Substitutions in a nanobody against Immunity protein 10

The target was Immunity protein 10 from Burkholderiales.

Target sequence: MSTFEFHANCVVTQDPNCEGHLVGFADQDAAQIYLMLQRAYEYDEQDRELGMDTYYVEWCNQENSGYGGIRQFSLHRNLAELVFDPDVSAELDGLHQVSISFELDENQFELLKQALQKIFENSDCLKI

Starting nanobody, numbered sequentially along the chain: EVQLVESGGGLVQAGGSLRLSCVASGISSSLLLAAWYRQPPGNERDWVATILADETKYADSVKGRFTVSRDNAKNTLYLQMNSLEPEDTATYYCWDVRRNIWGQGTLVTVSS

Backbone model:
């Protein structure tokens, strides 16, 4: 069971290409630790057949990625805590839990909350 | 095959400016998470700046002098370097963080 903690000095809540919903947490000083969440605006039949009709999660590189499988995402004012299902954990280099600290002003936190609500639309894992 | 090619390096006097480019080829999507690193002669690579989406972060030594930007249409990352100092002398590298691919580097020499 793998648990990790990091401080995100970069938190992003918008895709600059406007192709979907994006939330990213990164420790940019080393640029090697990040968690990224994406959700497309629309899904086609191939996406649904492949199980890609939900949010995408990426952990520290593209090889550590999967679709869905967050059991719980707890959002606090300066901390996010994620617990992953075993199936997606296997795709994320064995990551079972991650705690991400951050510092955001009030407006930035509201944007993060709104972006996460879009990412997890039709999912019941988000706890605010 | 994804490749990153840096360019724009050269010799410049202290106080001058240079603009570096990092052109990505062989990718179908933008450089969403990328970084600039530099390696001073005889030293290890040091972090310079990171861009994730539209957010940028900078090492303390370059804040206010260096600016990262992106042109998604050209798959190009830029590093604008102003008020250059001799300690900025290094080979500058572009890194596609998500794909873990580095460019070859471009040499910047800042003389007094």
């Amino acid at each position: 069971m793998s648990t990790f903690e990091f401080h995100a000095n970069c938190v992003v809540t918008q895709d600059p290409n406007c192709e979907g919903h994006l939330v990213g947490f990164a420790d940019q000083d080393a640029a090697q630790i990040y968690l990224m969440l994406q959700r497309a605006y629309e899904y086609d039949e191939q996406d649904r057949e492949l199980g890609m009709d939900t949010y995408y999660v990426e952990w520290c590189n593209q090889e550590n990625s999967g679709y869905g499988g967050i059991r719980q995402f707890s959002l606090h004012r300066n901390l996010a805590e994620l617990v992953f299902d075993p199936d997606v954990s296997a795709e994320l280099d064995g990551l079972h839990q991650v705690s991400i600290s951050f510092e955001l002003d009030e407006n930035q936190f509201e944007l993060l909350k709104q972006a996460l609500q879009k990412i997890f639309e039709n999912s019941d894992c988000l706890k605010i | 095959e994804v490749q990153l090619v840096e360019s724009g390096g050269g010799l410049v006097q202290a106080g001058g400016s240079l603009r570096l480019s990092c052109v990505a080829s062989g990718i179908s999507s933008s450089l969403l998470l990328a970084a600039w690193y530099r390696q001073p002669p005889g030293n290890e690579r040091d972090w310079v700046a990171t861009i994730l989406a539209d957010e940028t972060k900078y090492a303390d030594s370059v804040k206010g002098r260096f600016t990262v930007s992106r042109d998604n249409a050209k798959n190009t990352l830029y590093l604008q370097m102003n008020s250059l100092e001799p300690e900025d002398t290094a080979t500058y590298y572009c890194w596609d963080v998500r794909r873990n691919i580095w460019g070859q580097g471009t040499l910047v020499t800042v003389s007094s």

All structures and effects on binding were predicted from computer models, not measured.

The first variant changed the binder from L to F at position 52, A to S at 53 and E to F at 55, all in CDR2. L52 and E55 had rested against target C10 and V12, and A53 against target V12 and P16. It ranked better and became the parent for further substitutions. F52 extended to target G24 and A26, S53 hydrogen-bonded to the target's Q14 backbone, and F55 lay against target C10. The ring at 52 plausibly filled space above the small glycine and alanine, although no substitution was tested alone.

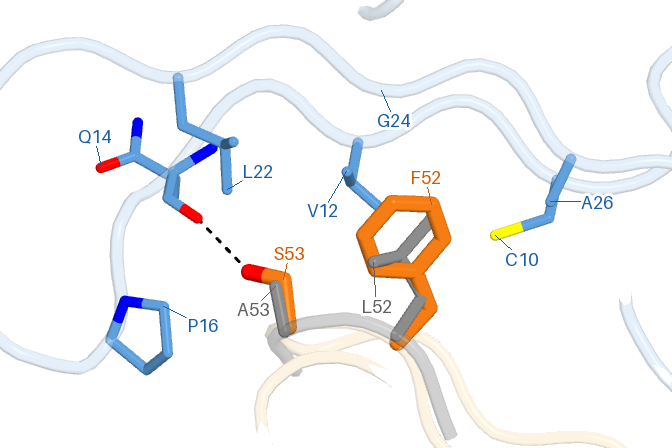
L to F at 52 and A to S at 53, with old side chains gray, new ones orange, and target residues including V12, Q14, G24 and A26 blue. The close-ups each come from a single predicted structure, whose polar contacts are dashed; the description keeps to bonds found in a majority of the models.

Next came F to V at position 52, R to H at 98 and R to N at 99. F52 had covered the target's C10 patch. In CDR3, R98 had formed a salt bridge with target E58 and a main-chain hydrogen bond with target Q62, which R99 only grazed. The variant ranked far worse. It could not be placed reliably, perhaps because both ring packing and charge pairing were removed.

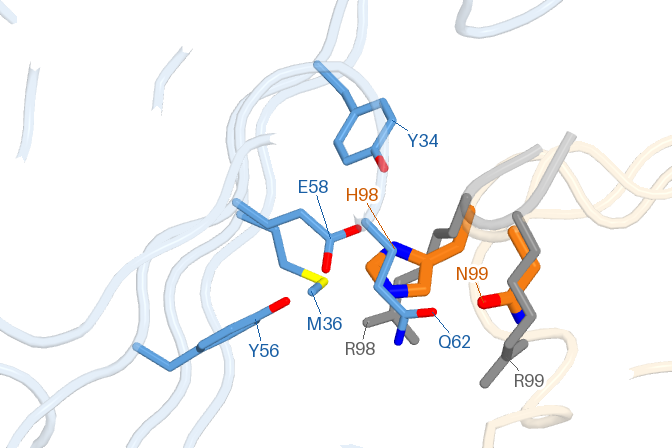
R to H at 98 and R to N at 99, overlaid on the parent's pose near target E58 and Q62.

F to M at position 52 was combined with K to Y at 57 and V to F at 97. Besides the F52 ring, this replaced a salt bridge to target D29 and faint contacts with target A30, A31 and Y34. Binding was predicted to weaken greatly, and no dependable arrangement emerged to show why.

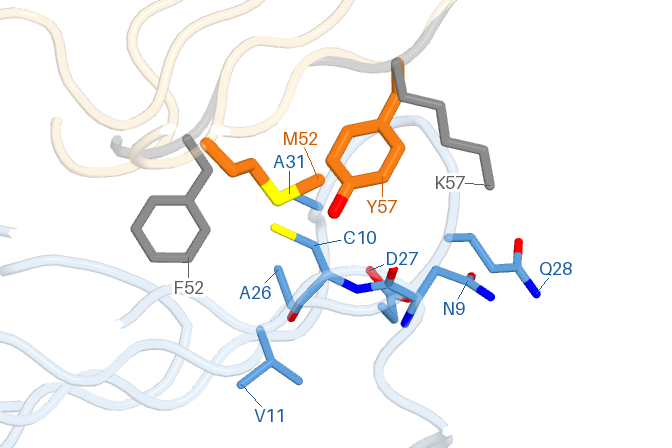
F to M at 52 and K to Y at 57, overlaid on the parent's pose near target C10, A26 and Q28.

Another variant paired F to M at position 52 with L to F at 32, where the CDR1 leucine had touched target P16, L22 and M36. It ranked far worse. M52 reached the same partners as F52, while F32 lost target P16. Both sites remained hydrophobic, which suggested that shape also mattered.

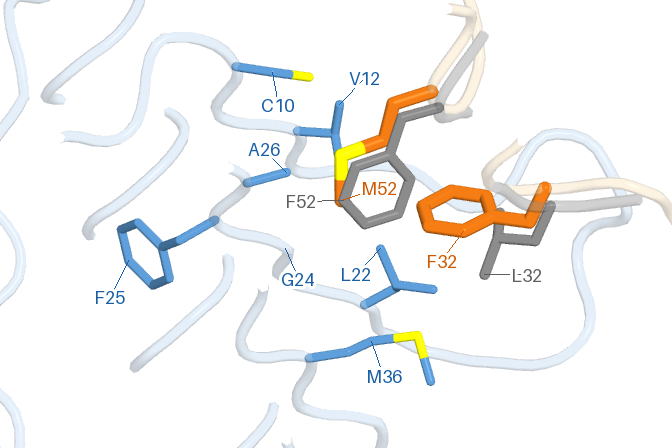
F to M at 52 and L to F at 32, beside target C10, V12, L22 and M36.

S to N at position 53 accompanied R to T at 99. S53 had touched target V12 and bonded to the target's Q14 backbone, while R99 brushed target Q62. Predicted binding fell sharply. The new residues preserved these contacts and N53 added target P16, although binder L33 left target A31. The contacts did not readily explain so large a loss.

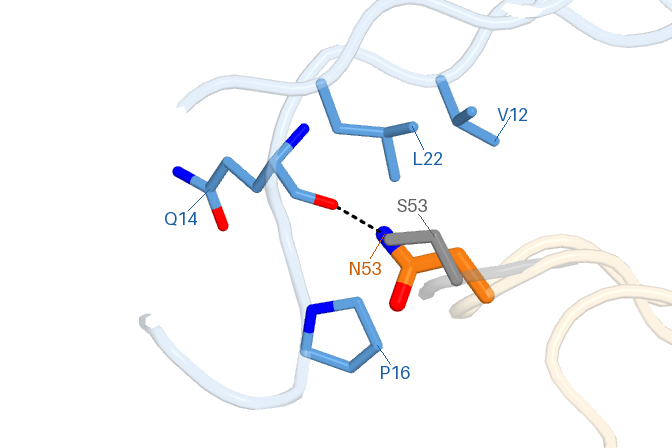
S to N at 53, among target V12, Q14, P16 and L22.

The substitutions S to V at position 53, F to P at 55 and R to S at 98 replaced partners of target Q14, C10 and E58, respectively. This combination ranked far worse and gave no trustworthy complex. Serine could not maintain the salt bridge, and proline may have distorted CDR2.

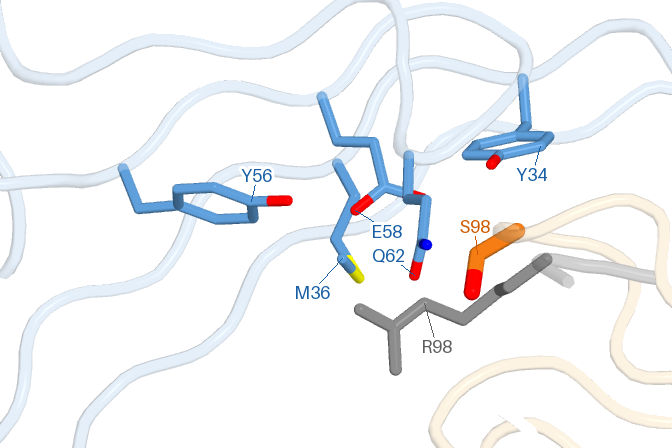
R to S at 98, near target Y34, M36, E58 and Q62.

S to R at position 53, D to E at 54 and R to D at 99 followed. S53 had bonded to target Q14, while D54 and R99 only skimmed target Q14 and Q62. Much weaker binding was predicted, with no settled placement. Crowding by arginine, or an added acid facing an already acidic target, could have contributed.

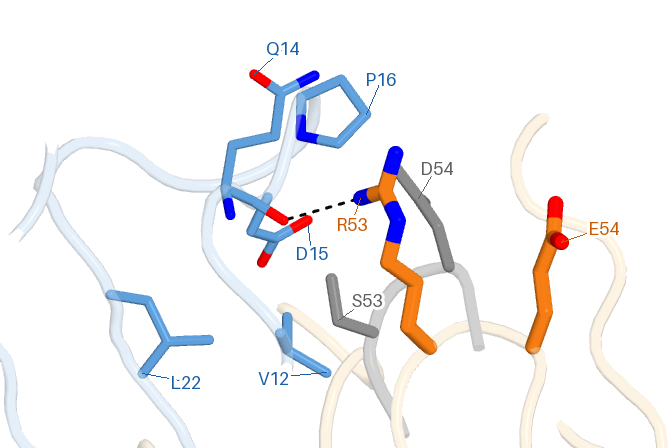
S to R at 53 and D to E at 54, beside target Q14, D15 and P16.

The binder's contacts with target Q14, C10 and E58 were varied again through S to V at position 53, F to S at 55 and R to K at 98. The result ranked far worse, and its geometry was uncertain. Retaining a positive charge at 98 was insufficient in this combination, though the CDR2 changes might have been responsible.

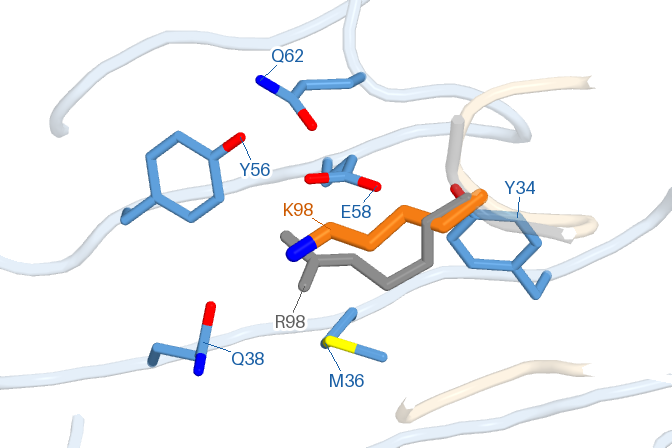
R to K at 98, near target Y34, E58 and Q62.

The next variant carried S to M at position 53, K to H at 57 and V to L at 97. The old residues had bonded to target Q14, paired with target D29 and lightly met the region around target A31. It ranked far worse. M53 spread over target V12, P16, L22 and M36, H57 bonded to the target's N9 backbone, and L97 met target A31. The added packing apparently did not repay the lost hydrogen bond and salt bridge.

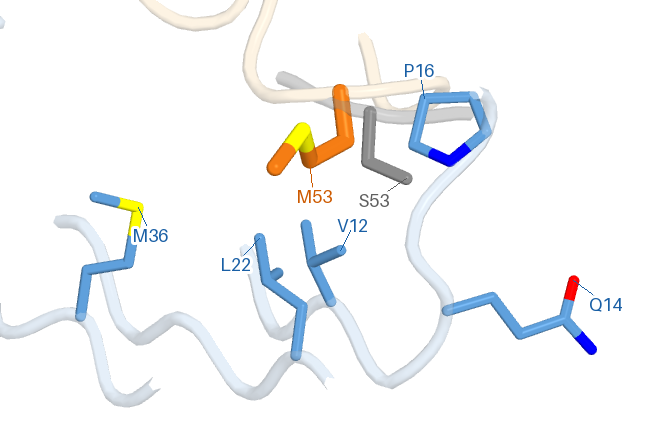
S to M at 53, among target V12, P16, L22 and M36.

T to N at position 50, S to L at 53 and R to K at 99 altered residues that had bonded to the target backbone at D29 and Q14 and grazed target Q62. They were predicted to weaken binding substantially. The binder shifted, with N50 bonding to target Q28, L53 lying on target C10 and V12, and K99 meeting target Q62. Binder L32, L33 and W47 lost contacts, suggesting that the original hydrogen bonds had helped align the interface.

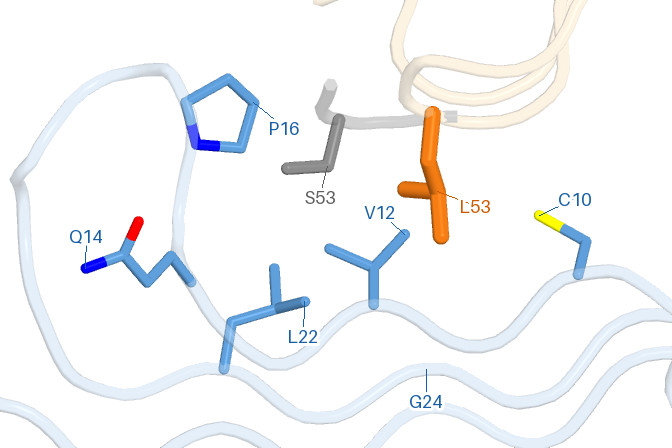
S to L at 53, beside target C10, V12 and Q14.

F to Y at position 52, F to V at 55 and R to L at 98 changed both rings on target C10 and the partner of target E58. The variant ranked far worse and lacked a reliable orientation. Burial of the tyrosine hydroxyl and loss of the salt bridge were both possible costs.

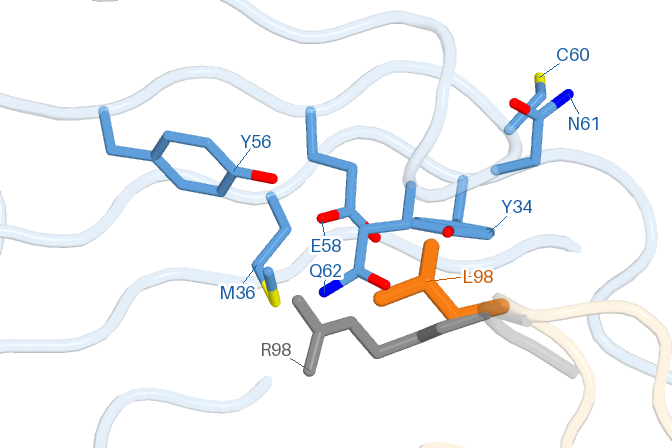
R to L at 98, overlaid on the parent's pose near target Y34, E58 and Q62.

In CDR3, W to Y at position 95 was joined by N to H at 100. W95 had made marginal contact with target A30 and Q32, and N100 had no lasting partner. The pair was predicted to strengthen binding and was carried forward. Y95 made no persistent contact, but H100 hydrogen-bonded to the target's C60 backbone and leaned against target N61. This foothold was a likely benefit, although an indirect effect of Y95 remained possible.

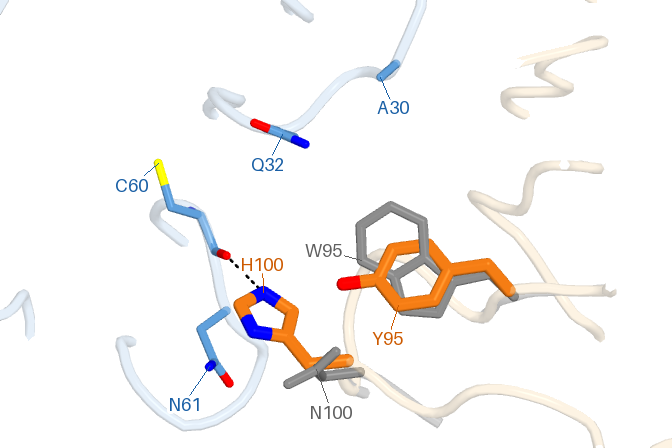
N to H at 100 and W to Y at 95, with target A30, Q32, C60 and N61.

This parent then received D to G at position 54, F to E at 55 and H to N at 100. D54 had touched target P16, F55 target C10 and V12, and H100 target C60 and N61. The variant ranked far worse, with no convincing placement. Reverting 55 and 100 to their starting residues may have cost packing, while glycine may have loosened the loop.

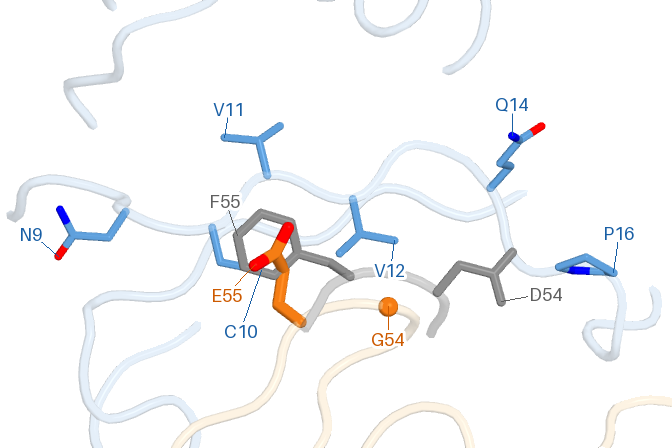
F to E at 55 and D to G at 54, near target C10, V12 and P16.

L to N at position 32, S to W at 53 and K to S at 57 came next. L32 had contacted target D15 and M36, S53 target V12, Q14 and D15, and K57 target D29. Weaker binding was predicted. W53 reached target P16, L22 and M36, but N32 disengaged and the salt bridges from binder positions 57 and 70 disappeared. Tryptophan may have partly replaced the packing of the missing leucine.

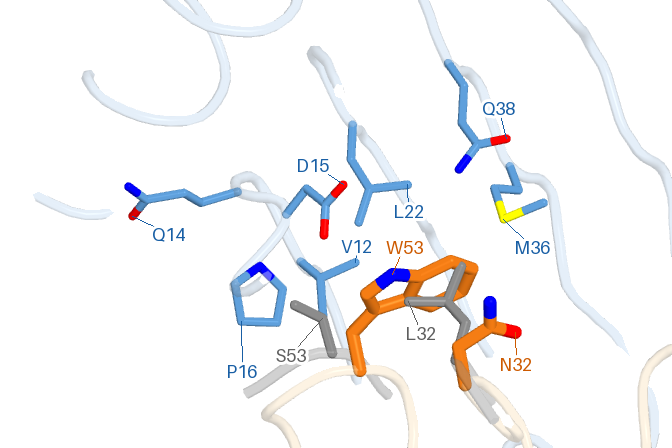
S to W at 53 and L to N at 32, among target D15, P16, L22 and M36.

A further variant combined A to M at position 34, K to R at 57 and R to G at 99. A34 had no stable target contact, K57 paired with target D29, and R99 in this parent hydrogen-bonded to target Q62. It ranked better and became the parent. R57 kept the salt bridge, M34 stayed off the target, and G99 scarcely reached target Q62. The contacts left the gain unexplained, though altered packing or loop shape within the binder was conceivable.

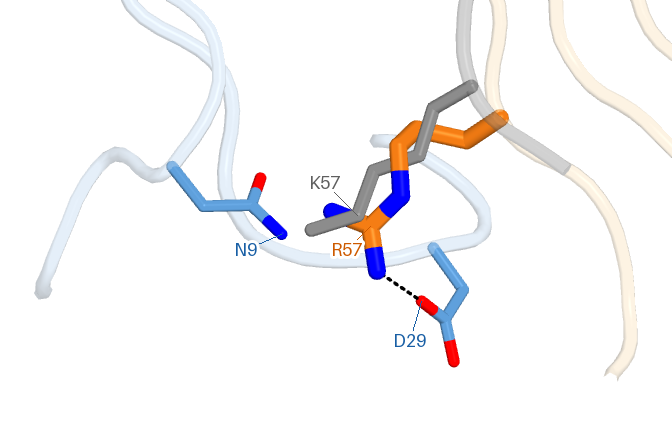
K to R at 57, beside target N9 and D29.

L to F at position 32, F to L at 55 and R to F at 98 were then made together. L32 had lain against target D15, L22 and M36, and F55 against target C10, while R98 engaged target Y34, M36, E58 and Q62. Predicted binding weakened greatly, and no well-defined complex resulted. A ring at 98 could offer packing but no charge pairing, one possible cause.

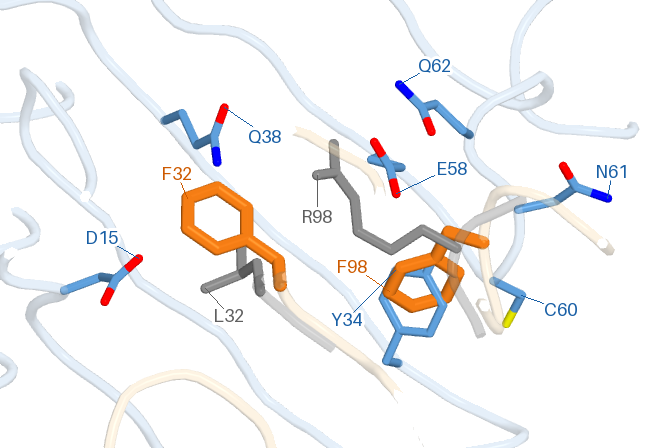
R to F at 98 and L to F at 32, overlaid on the parent's pose near target D15, Y34 and E58.

L to F at position 33 was tried with F to E at both 52 and 55. L33 had touched target A31 and Y34, and the phenylalanines had covered the surface around target C10. The variant ranked far worse and could not be positioned with confidence. Carboxylates were probably costly to bury on that nonpolar patch.

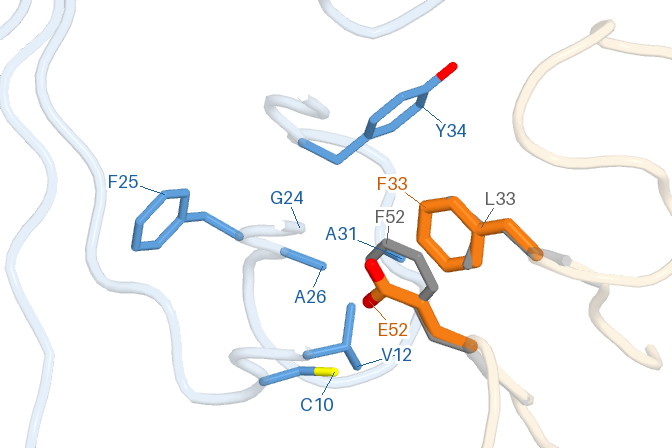
F to E at 52 and L to F at 33, overlaid on the parent's pose near target C10, V12 and Y34.

L to N at position 32, L to F at 33 and F to I at 52 replaced side chains that had together covered the target's strands, including L22, Y34 and G24. This set ranked far worse. N32 made only glancing contacts, F33 exchanged target A31 for A26, and I52 kept only target C10 and V12. Binder W47 also lost target D29 and A30, consistent with a poorer overall fit.

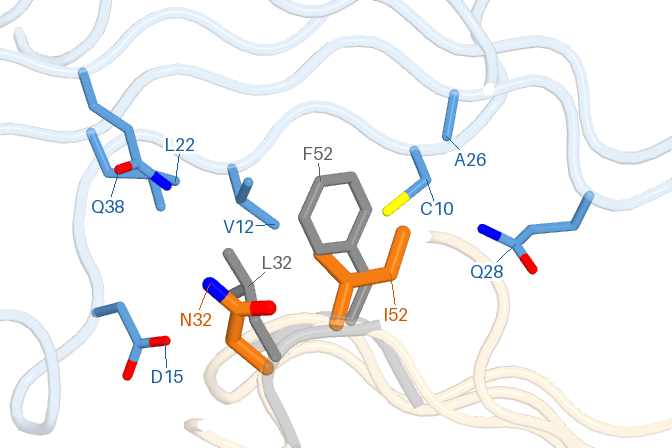
F to I at 52 and L to N at 32, with target C10, V12, L22 and A26.

D to G at position 54 and F to K at 55 changed residues that had brushed target P16 and rested on target C10. The variant ranked worse. G54 had no regular partner, while K55 lay along target C10 and V12 and bonded to the target's V11 backbone. Binder F52 lost target M36. The new bond apparently did not offset the missing ring or a more flexible loop.

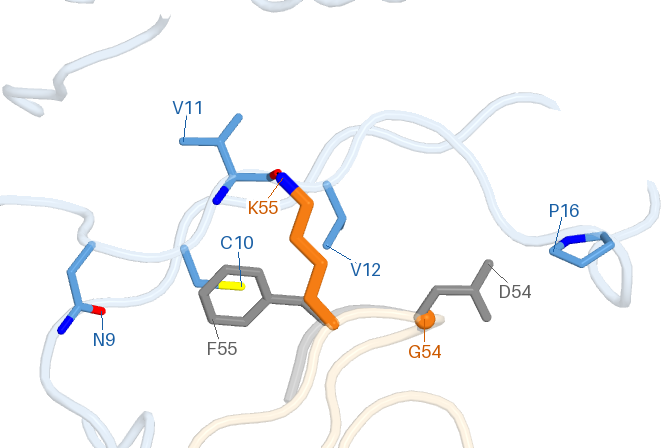
F to K at 55 and D to G at 54, near target C10, V11, V12 and P16.

The best design carried M34, F52, S53, F55, R57, Y95, G99 and H100. It ranked far better than the start and had a confidently modelled interface.

Final sequence: EVQLVESGGGLVQAGGSLRLSCVASGISSSLLLMAWYRQPPGNERDWVATIFSDFTRYADSVKGRFTVSRDNAKNTLYLQMNSLEPEDTATYYCYDVRGHIWGQGTLVTVSS

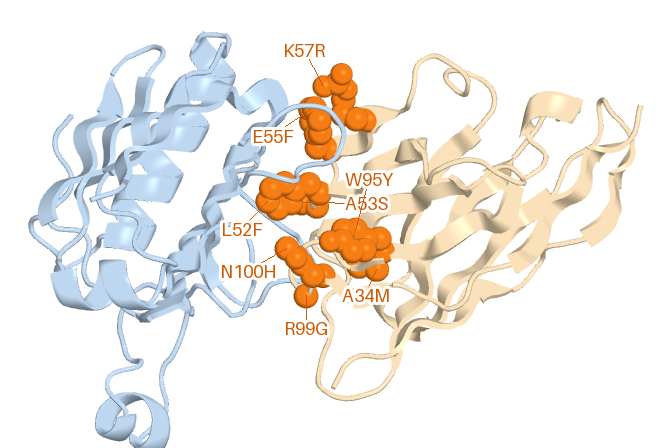
The final complex, with the target pale blue, the binder pale orange and side chains that differ from the start as orange spheres.

Overall, the predictions favored a closely fitted hydrophobic cover for the target's strands: binder F52 over target C10, V12, G24, A26 and M36, F55 beside it, and leucines at 32 and 33 against target L22 and Y34. Around this they favored positive residues facing acids, with binder R57, R70 and R98 paired to target D29, D15 and E58. Hydrogen bonds to the target backbone completed the site, from binder W47 and T50 to D29, a small serine at 53 to Q14, and histidine at 100 to C60.

The predictions disfavored combinations that put charge in place of the CDR2 phenylalanines, enlarged S53, or replaced binder L32, F52 or R98, even with similar residues. Because substitutions always came in groups, these preferences remained inferences from recurring patterns.